# Design review: an antibody Fv against a YwqK family antitoxin

A tryptophan on a β-strand was the landmark of this site, forming a hydrophobic patch with another tryptophan, a phenylalanine and a proline on a surface rich in arginine and lysine. The target was a bacterial YwqK family antitoxin from a toxin-antitoxin system, and the binder was an antibody Fv. All complexes described here were modeled, and all binding outcomes were predicted from them rather than measured.

Target sequence: MGAEEFGGDGVHVERHRDGSVRARGPVLDGKPEGYWEWFRLDGTKLRSGHFTDGEPVGEWATYDRQGRLYKTTQR

Starting design: VH: QITLKESGPTLVKPTQTLTLTCTVSGFSLTYDDVNWIRQPPGKALEWLGVILRTGVEFYNAAFMSRLTITKDNSKNQVVLTMNNMDPVDTATYYCARGDTGTDIQGFDYWGQGTLVTVSS VL: DIQMTQSPSSLSASVGDRVTITCKASQDIDDFLAWYQQKPGKAPKLLIYDATNRFTGVPDRFSGSGYGTDFTFTISSLQPEDIATYFCQQGDQLPPTFGQGTKLEIK

Backbone model:
């Protein structure tokens, strides 16, 4: 498959320059929707949380490089 | 040589829609995200939004109801549309490259900026 | 939104002086903190990212430190060309937010 996907209701995957996953989550009308995850270059999870109508909502989690919950932020 | 340059009107009237174009060179819009950031005279910078390399758009909630960011990868252009302009929106508008997330937590290359004045 | 508070709002120093500017975040932002230099009429230039890392081409007299909520930017030996306003910026949470700036003048 050639080009990266833009927009739509499916789950989008964004990649770092080295091809590893940078971020993924649903997209609605070109904006983030639902559950999103961010990953570091080394593949560890950095952050996750939810969007509704393009805005971050609810509890957002940030993880350390050992996979442990480092902090939460309420949106 | 990485460059970004903002173009568009420098004077708009209240209630009008502002459209600014950021033309980039020296990098591909399929590799990098482009942000819009403004600076009201004498005030702190305010982030407006970003269009990711994939085309996904994230907005500052404070402006989200009246902002649209689009791009054309083949033309190296990113377009900001901001509806219902008000005199408080008078600012220098910048486009800037930079990741939100994990690689570089800042905006590494900026356009020269364009001052947009909103007045009757 | 995360508020970034800089101190001082302005300062005046002599060539060769050590200059220190602080930035405080309203909540823990780890090391997701950048510093910028902005000269009058120009766009900001990135100096420091991830609290401590110099961006490409930035002289080593510029440095940053801190973690969590309290951050410091230092110019070890002030040069005449360092006249500018300096800003911090957090990149931990959307929207990224900026400090109000510190105006640096040479005596």
């Amino acid at each position: 498959m050639g080009a990266e996907e833009f927009g739509g209701d499916g789950v989008h995957v964004e990649r770092h320059r080295d091809g590893s996953v940078r971020a993924r989550g649903p997209v609605l009308d070109g904006k983030p929707e639902g559950y999103w995850e961010w990953f570091r270059l080394d593949g560890t999870k950095l952050r996750s949380g939810h969007f509704t109508d393009g805005e971050p909502v609810g509890e957002w989690a940030t993880y350390d490089r050992q996979g442990r919950l480092y902090k939460t932020t309420q949106r | 040589q990485i460059t970004l340059k903002e173009s568009g009107p420098t004077l708009v009237k209240p209630t009008q829609t502002l459209t600014l174009t950021c033309t980039v060179s020296g990098f591909s819009l399929t590799y990098d995200d482009v942000n819009w950031i403004r600076q009201p005279p004498g005030k702190a910078l305010e982030w407006l939004g970003v269009i990711l390399r994939t085309g996904v758009e994230f907005y500052n909630a404070a402006f989200m109801s009246r902002l649209t960011i689009t791009k054309d990868n083949s033309k190296n252009q990113v377009v900001l549309t901001m509806n219902n302009m008000d005199p408080v929106d008078t600012a220098t508008y910048y486009c800037a490259r930079g990741d939100t997330g994990t690689d570089i937590q800042g905006f590494d290359y900026w356009g020269q900026g364009t001052l947009v004045t909103v007045s009757s | 939104d995360i508020q970034m508070t800089q101190s001082p709002s302005s300062l005046s120093a002599s060539v060769g002086d050590r200059v220190t500017i602080t930035c405080k975040a309203s909540q823990d932002i780890d090391d997701f903190l950048a510093w910028y230099q902005q000269k009058p009429g120009k766009a900001p230039k990135l100096l420091i990212y991830d609290a401590t890392n110099r961006f490409t081409g930035v002289p080593d007299r510029f440095s940053g430190s801190g973690y969590g909520t309290d951050f410091t930017f230092t110019i070890s030996s002030l040069q005449p060309e360092d006249i500018a306003t300096y800003f911090c910026q957090q990149g931990d949470q959307l929207p990224p937010t900026f400090g109000q700036g510190t105006k640096l003048e040479i005596k």

Binder residues carry H: for the heavy chain or L: for the light chain, and target residues have no prefix. Numbering is sequential along each chain and follows no antibody scheme. Each variant was built from and compared with the incumbent, the best design up to that point.

## The aromatic patch and its charged surroundings

H:F58H + L:D92W altered both chains. H:F58, in CDR-H2, lay against P32, W36, W38 and F51, while L:D92, in CDR-L3, made a backbone hydrogen bond to R47 and salt bridges with R47 and K71. The variant was predicted to bind more weakly than the start. No reliable pose emerged, and either a more polar ring in the patch or the lost negative charge could have been responsible.

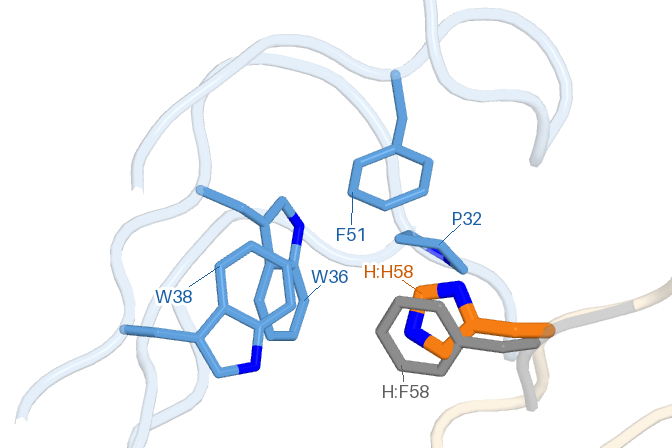
H:F58H overlaid on the earlier pose, with the old side chain in gray, the new one in orange and target residues P32, W36, W38 and F51 in blue. Throughout, dashed lines are the polar contacts of just the one model drawn; the discussion ignores those that don't recur across predictions.

H:D103M replaced a CDR-H3 aspartate that had no consistent contact with the target. It scored far below the incumbent and could not be placed with confidence. The starting contacts did not explain this, although the aspartate may have supported the loop's shape or suited the basic surface nearby.

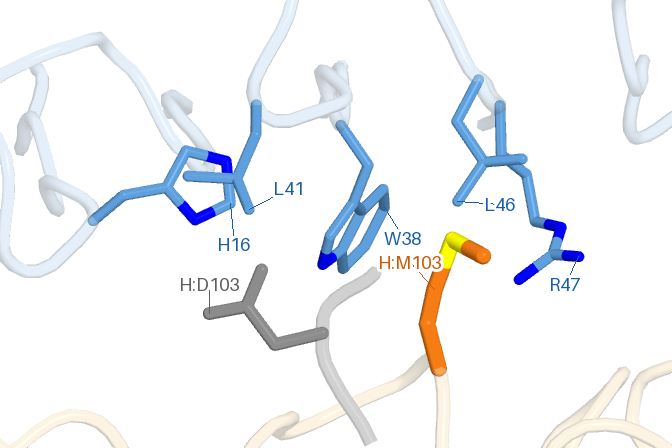
H:D103M overlaid on the earlier pose, with target residues H16, W38, L41, L46 and R47.

H:D33Y + L:Q93D changed a CDR-H1 aspartate that paired with R22 while lying near the like-charged E14, and a CDR-L3 glutamine that rested against and hydrogen-bonded to T73 and R75. The pair was predicted to diminish binding greatly. Its pose was uncertain, and loss of the R22 salt bridge was only one possible cause.

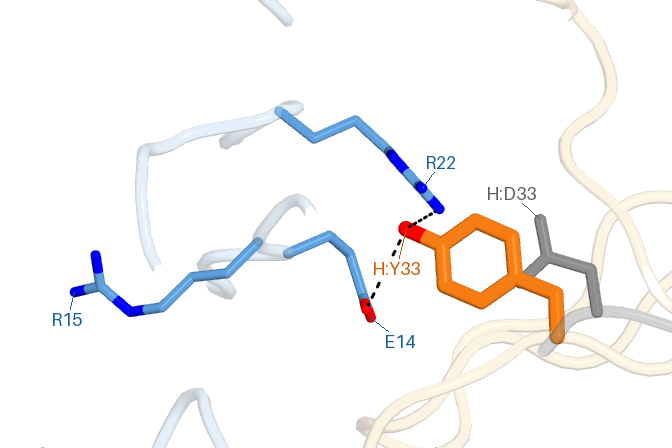
H:D33Y with target residues E14, R15 and R22.

H:F58Y + H:R97T added a hydroxyl to the ring in the aromatic patch and replaced a CDR-H3 arginine close to the like-charged R17. This variant underperformed by a wide margin in silico. Without a dependable pose, the cost of burying a hydroxyl could not be separated from a possible structural role for the arginine.

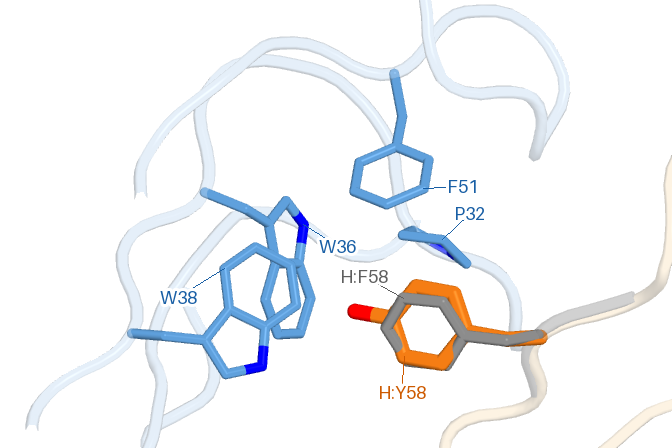
H:F58Y overlaid on the earlier pose, with target residues P32, W36, W38 and F51.

## CDR-L3 and the target's C-terminal end

L:D92N exchanged the acid that paired with R47 and K71 for its neutral amide. It was predicted to bind far more weakly, and no trustworthy pose resulted. Because asparagine is nearly the same size and shape as aspartate, the negative charge was probably what mattered.

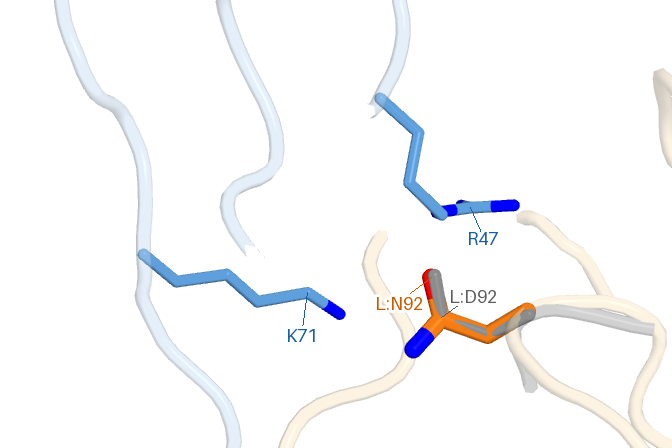
L:D92N overlaid on the earlier pose, with target residues R47 and K71.

L:Q93D, now alone, put an acid in place of the glutamine that hydrogen-bonded to T73 and R75. It scored below the incumbent, with its contacts unresolved. An acid near R75 might seem attractive, but aspartate is shorter and its side chain cannot donate a hydrogen bond, so it may have failed to reproduce the glutamine's fit.

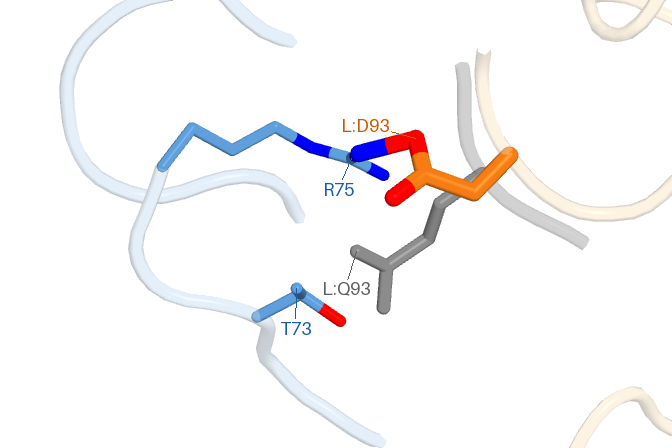
L:Q93D with target residues T73 and R75.

## The E14–R22 region and CDR-L3

H:D32Y + H:T54D replaced the CDR-H1 partner in a salt bridge with R17, along with a CDR-H2 threonine that lay against F6 and E14. The combination was predicted to be severely damaging and gave no settled pose. Plausibly it suffered from removing an acid beside an arginine, adding one beside a glutamate, or both.

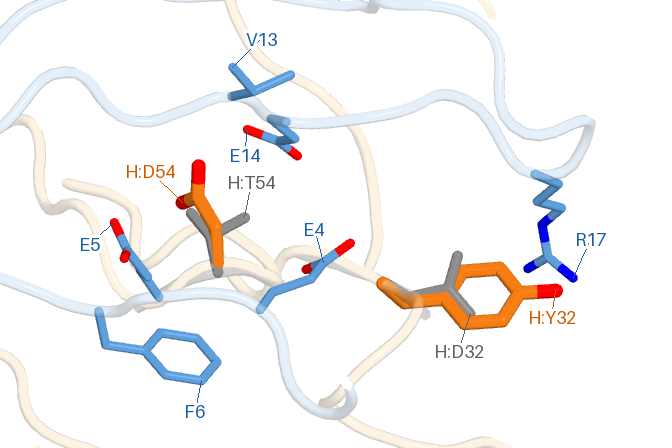
H:D32Y + H:T54D overlaid on the earlier pose, with target residues including F6, E14 and R17.

H:R53Y + L:Q93Y introduced tyrosines at a CDR-H2 arginine, which paired with E14 close to the like-charged R22, and at the glutamine contacting T73 and R75. The variant scored far below the incumbent. Its placement was unreliable, but rigid rings may have been poor substitutes for flexible polar side chains at either position.

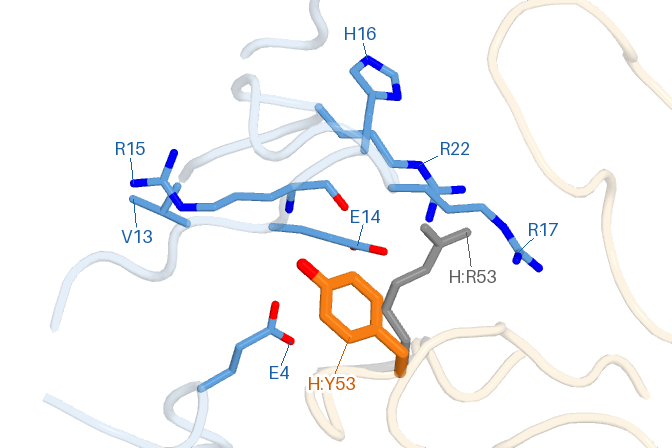
H:R53Y overlaid on the earlier pose, with target residues including E14, R15 and R22.

H:T102Y + L:D92R enlarged a CDR-H3 threonine that grazed R22 and L46, and reversed the charge facing R47 and K71. Predicted binding was much weaker, so the starting design remained the incumbent. No new contacts could be assigned. Repulsion at L:R92 would fit the asparagine result, though the tyrosine may also have contributed.

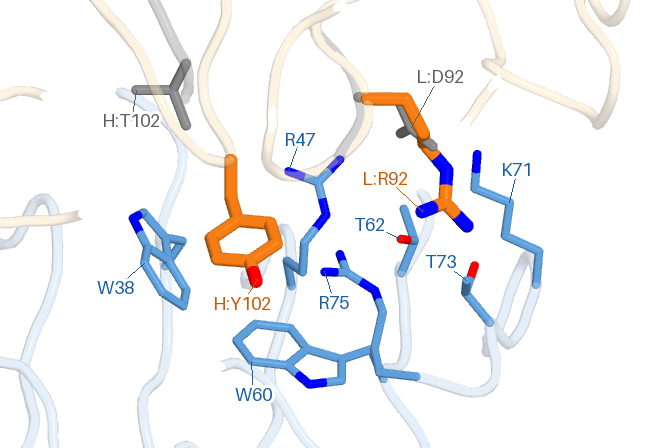
H:T102Y + L:D92R overlaid on the earlier pose, with target residues including W38, R47 and K71.

## CDR-H2 and the light-chain contacts around K71

H:E57L replaced a CDR-H2 glutamate whose backbone hydrogen-bonded to the backbone of G30, in a target loop. The variant was predicted to bind far more tightly and became the incumbent. Leucine kept the same bond, and elsewhere H:D33 no longer sat close to E14. The residue's own contacts did not explain the gain. Removing its charge may have eased burial of this edge or helped the heavy chain seat better.

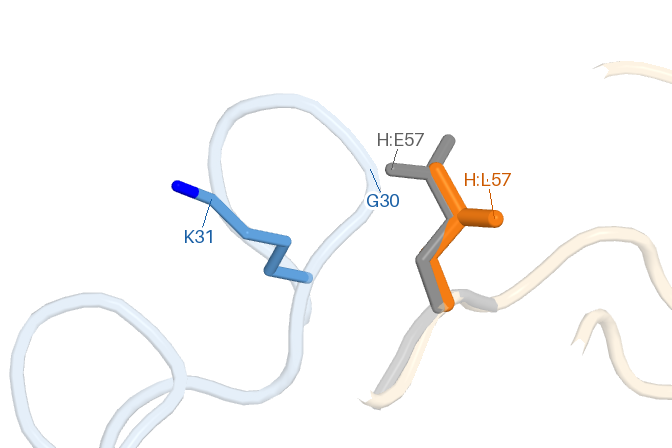
H:E57L with target residues G30 and K31.

L:I29Y, made with H:L57 in place, enlarged a CDR-L1 isoleucine that only brushed K71. It underperformed the incumbent in silico. Tyrosine made no closer contact, although neighboring L:D30 gained a salt bridge with R40. This position commonly points inward to support CDR-L1, so the ring may have distorted the loop.

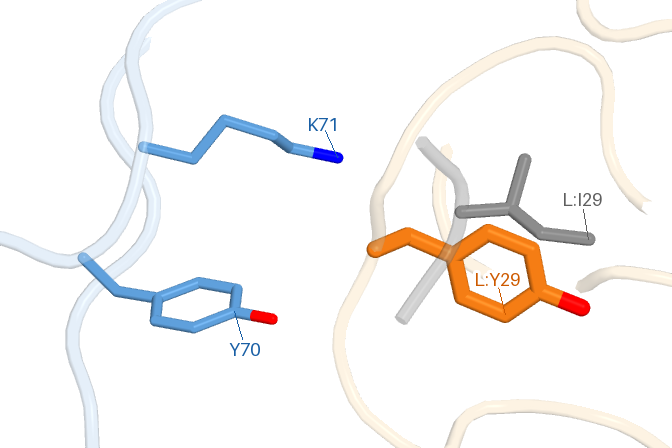
L:I29Y with target residues Y70 and K71.

H:T54V + L:D28S changed hydrogen-bonding residues on both chains. In the incumbent, H:T54 rested against and bonded to H12 and E14, while L:D28 did the same with Y70 and made a backbone hydrogen bond to K71. The pair was predicted to diminish binding sharply, and its pose was undetermined. Valine matches threonine's shape but lacks its hydroxyl, and serine lacks aspartate's reach and charge, so either could have broken polar contacts.

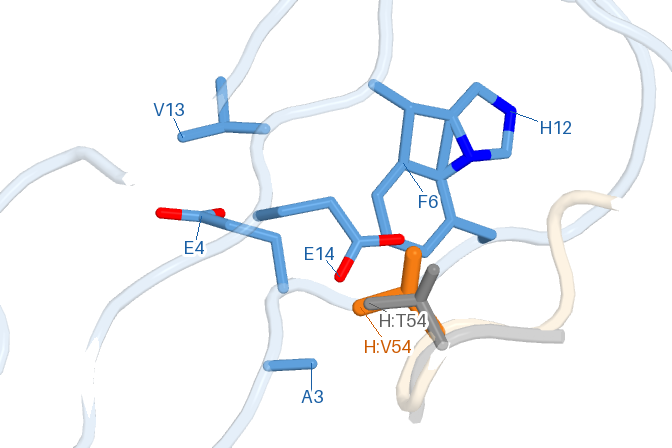
H:T54V with target residues including F6, H12 and E14.

H:L57V + L:D92G shortened the leucine bonded through its backbone to G30 and removed the side chain paired with R47 and K71. This variant scored far below the incumbent. The backbone hydrogen bonds to G30 and R47 survived, but the salt bridges were gone. As with L:D92N, lost charge was a likely cause, though a cost from valine could not be excluded.

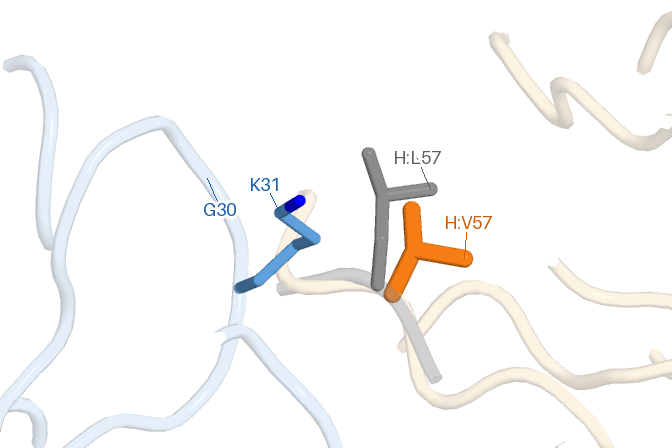
H:L57V with target residues G30 and K31.

## The heavy-chain loops around H12, R17 and L41

H:Y31D + H:G98T replaced a CDR-H1 tyrosine that skimmed R17 and a CDR-H3 glycine with no lasting target contact. The pair was predicted to boost binding, and both substitutions were carried forward with H:E57L.

The new residues made only glancing contacts, H:D31 with R17 and H:T98 with R22, but the surrounding interface shifted. H:D99 moved its salt bridge from R22 to R17, H:T100 gained a backbone-to-backbone hydrogen bond with R17, and H:D103 settled against R40. H:R53 was no longer close to R22, and L:D92 lost its salt bridge with R47. Threonine may have restrained CDR-H3 in a useful shape, or the added acid may have suited the basic surface. Neither substitution was tested alone.

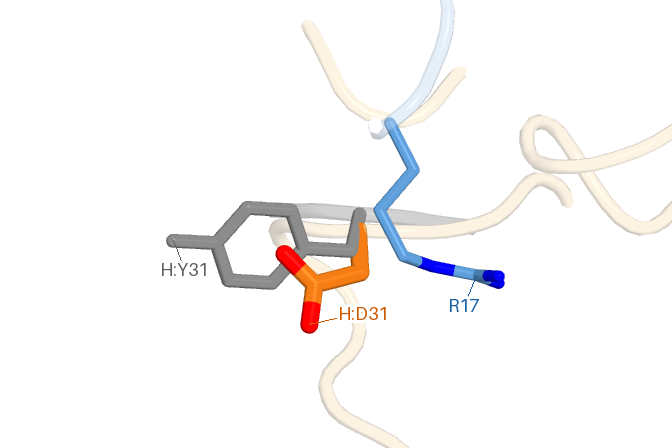
H:Y31D with target residue R17.

H:V56A + H:G101D trimmed a CDR-H2 valine that now lay against H12, and added an acid at a CDR-H3 glycine lightly touching R17 and L41. The variant was predicted to bind far more weakly than the new incumbent. Alanine only grazed H12 and its surroundings, and H:D101 leaned on R17 without forming a salt bridge. H:T100 lost its bond to R17, and H:D33 again approached E14. Looser CDR-H2 packing or a disturbed CDR-H3 probably outweighed the new contacts of H:M64 with G54 and L:Q93 with T73.

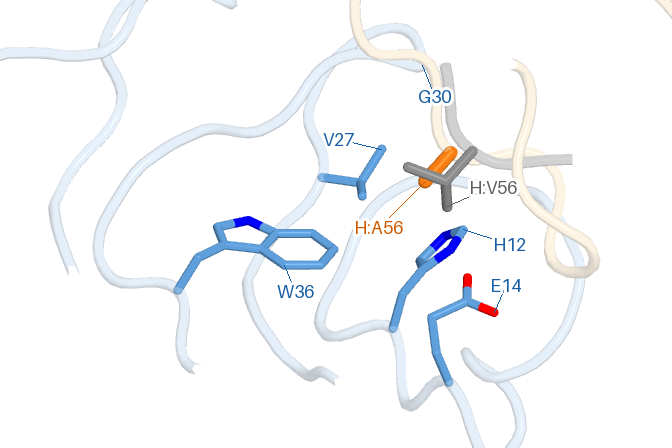
H:V56A with target residues H12, E14, V27, G30 and W36.

H:D103W replaced an aspartate that by now lay against R40 and L41 and hydrogen-bonded to the L41 backbone. It was predicted to be highly damaging. The tryptophan reached W38 instead, while H:D99 and H:T100 traded their bonds with R17 for hydrogen bonds to R22 and H16, respectively. L:G91 also lost a backbone hydrogen bond to R47. Together with H:D103M, this suggested that the loop needed a small polar or acidic residue here, even with an aromatic partner within reach.

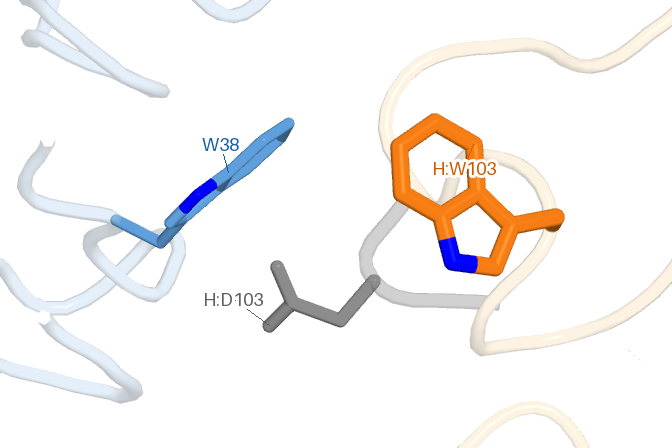
H:D103W with target residue W38, the earlier binder overlaid on the new pose.

H:V56E put an acid in place of the valine resting against H12. It underperformed heavily in silico, leaving the incumbent unchanged. Glutamate still touched H12, but the backbone bond between H:L57 and G30 disappeared, as did the contact of H:Y59 with K31 and the hydrogen bond of L:Q93 with T73. A longer, charged side chain near V27 and W36 probably unseated this stretch of CDR-H2.

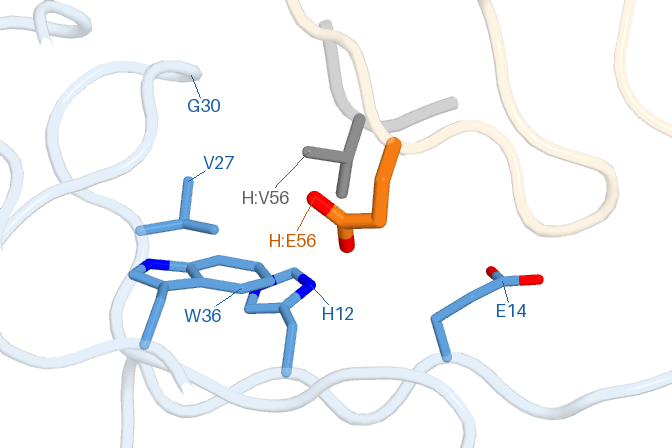
H:V56E with target residues H12, E14, V27, G30 and W36.

## The interface as a whole

The best design overall carried H:Y31D + H:E57L + H:G98T. It was predicted to bind far more tightly than the start, and its interface was modeled with confidence.

Final design: VH: QITLKESGPTLVKPTQTLTLTCTVSGFSLTDDDVNWIRQPPGKALEWLGVILRTGVLFYNAAFMSRLTITKDNSKNQVVLTMNNMDPVDTATYYCARTDTGTDIQGFDYWGQGTLVTVSS VL: DIQMTQSPSSLSASVGDRVTITCKASQDIDDFLAWYQQKPGKAPKLLIYDATNRFTGVPDRFSGSGYGTDFTFTISSLQPEDIATYFCQQGDQLPPTFGQGTKLEIK

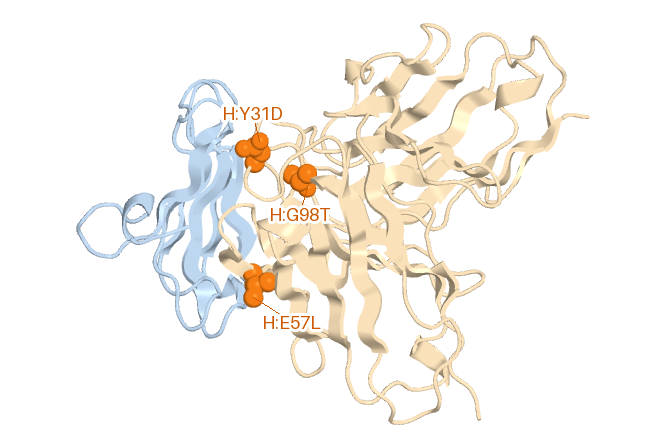
The whole final complex, with the target in pale blue, the binder in pale orange and the side chains that differ from the start as orange spheres.

The predictions favored a binder that covered the aromatic patch with CDR-H2 and met the surrounding basic residues with acids. In CDR-H2, that meant phenylalanine at H:58 against P32, W36, W38 and F51, leucine over glutamate at H:57 beside G30, and a compact nonpolar valine at H:56. Threonine at H:54 supplied hydrogen bonds to H12 and E14. The evidence for H:54 and H:58 came only from paired substitutions.

Among the acids, L:D92 had the clearest support for its charge: every variant replacing it scored lower, and its salt bridge with K71 persisted. H:D32 and H:D99 met R17, H:D33 met R22, and the untested L:D31 and L:D50 met R65. The predictions also favored aspartate at H:103 beside R40 and L41, glutamine at L:93 beside T73, and H:D31 together with H:T98.

The models argued against neutralizing L:92, placing large hydrophobic residues at H:103, putting a bulky ring at L:29, and adding acids merely because the site was basic, as at H:56 or L:93. None of the retained side chains made a substantial target contact of its own, so their predicted benefit probably came from how they positioned the loops around them.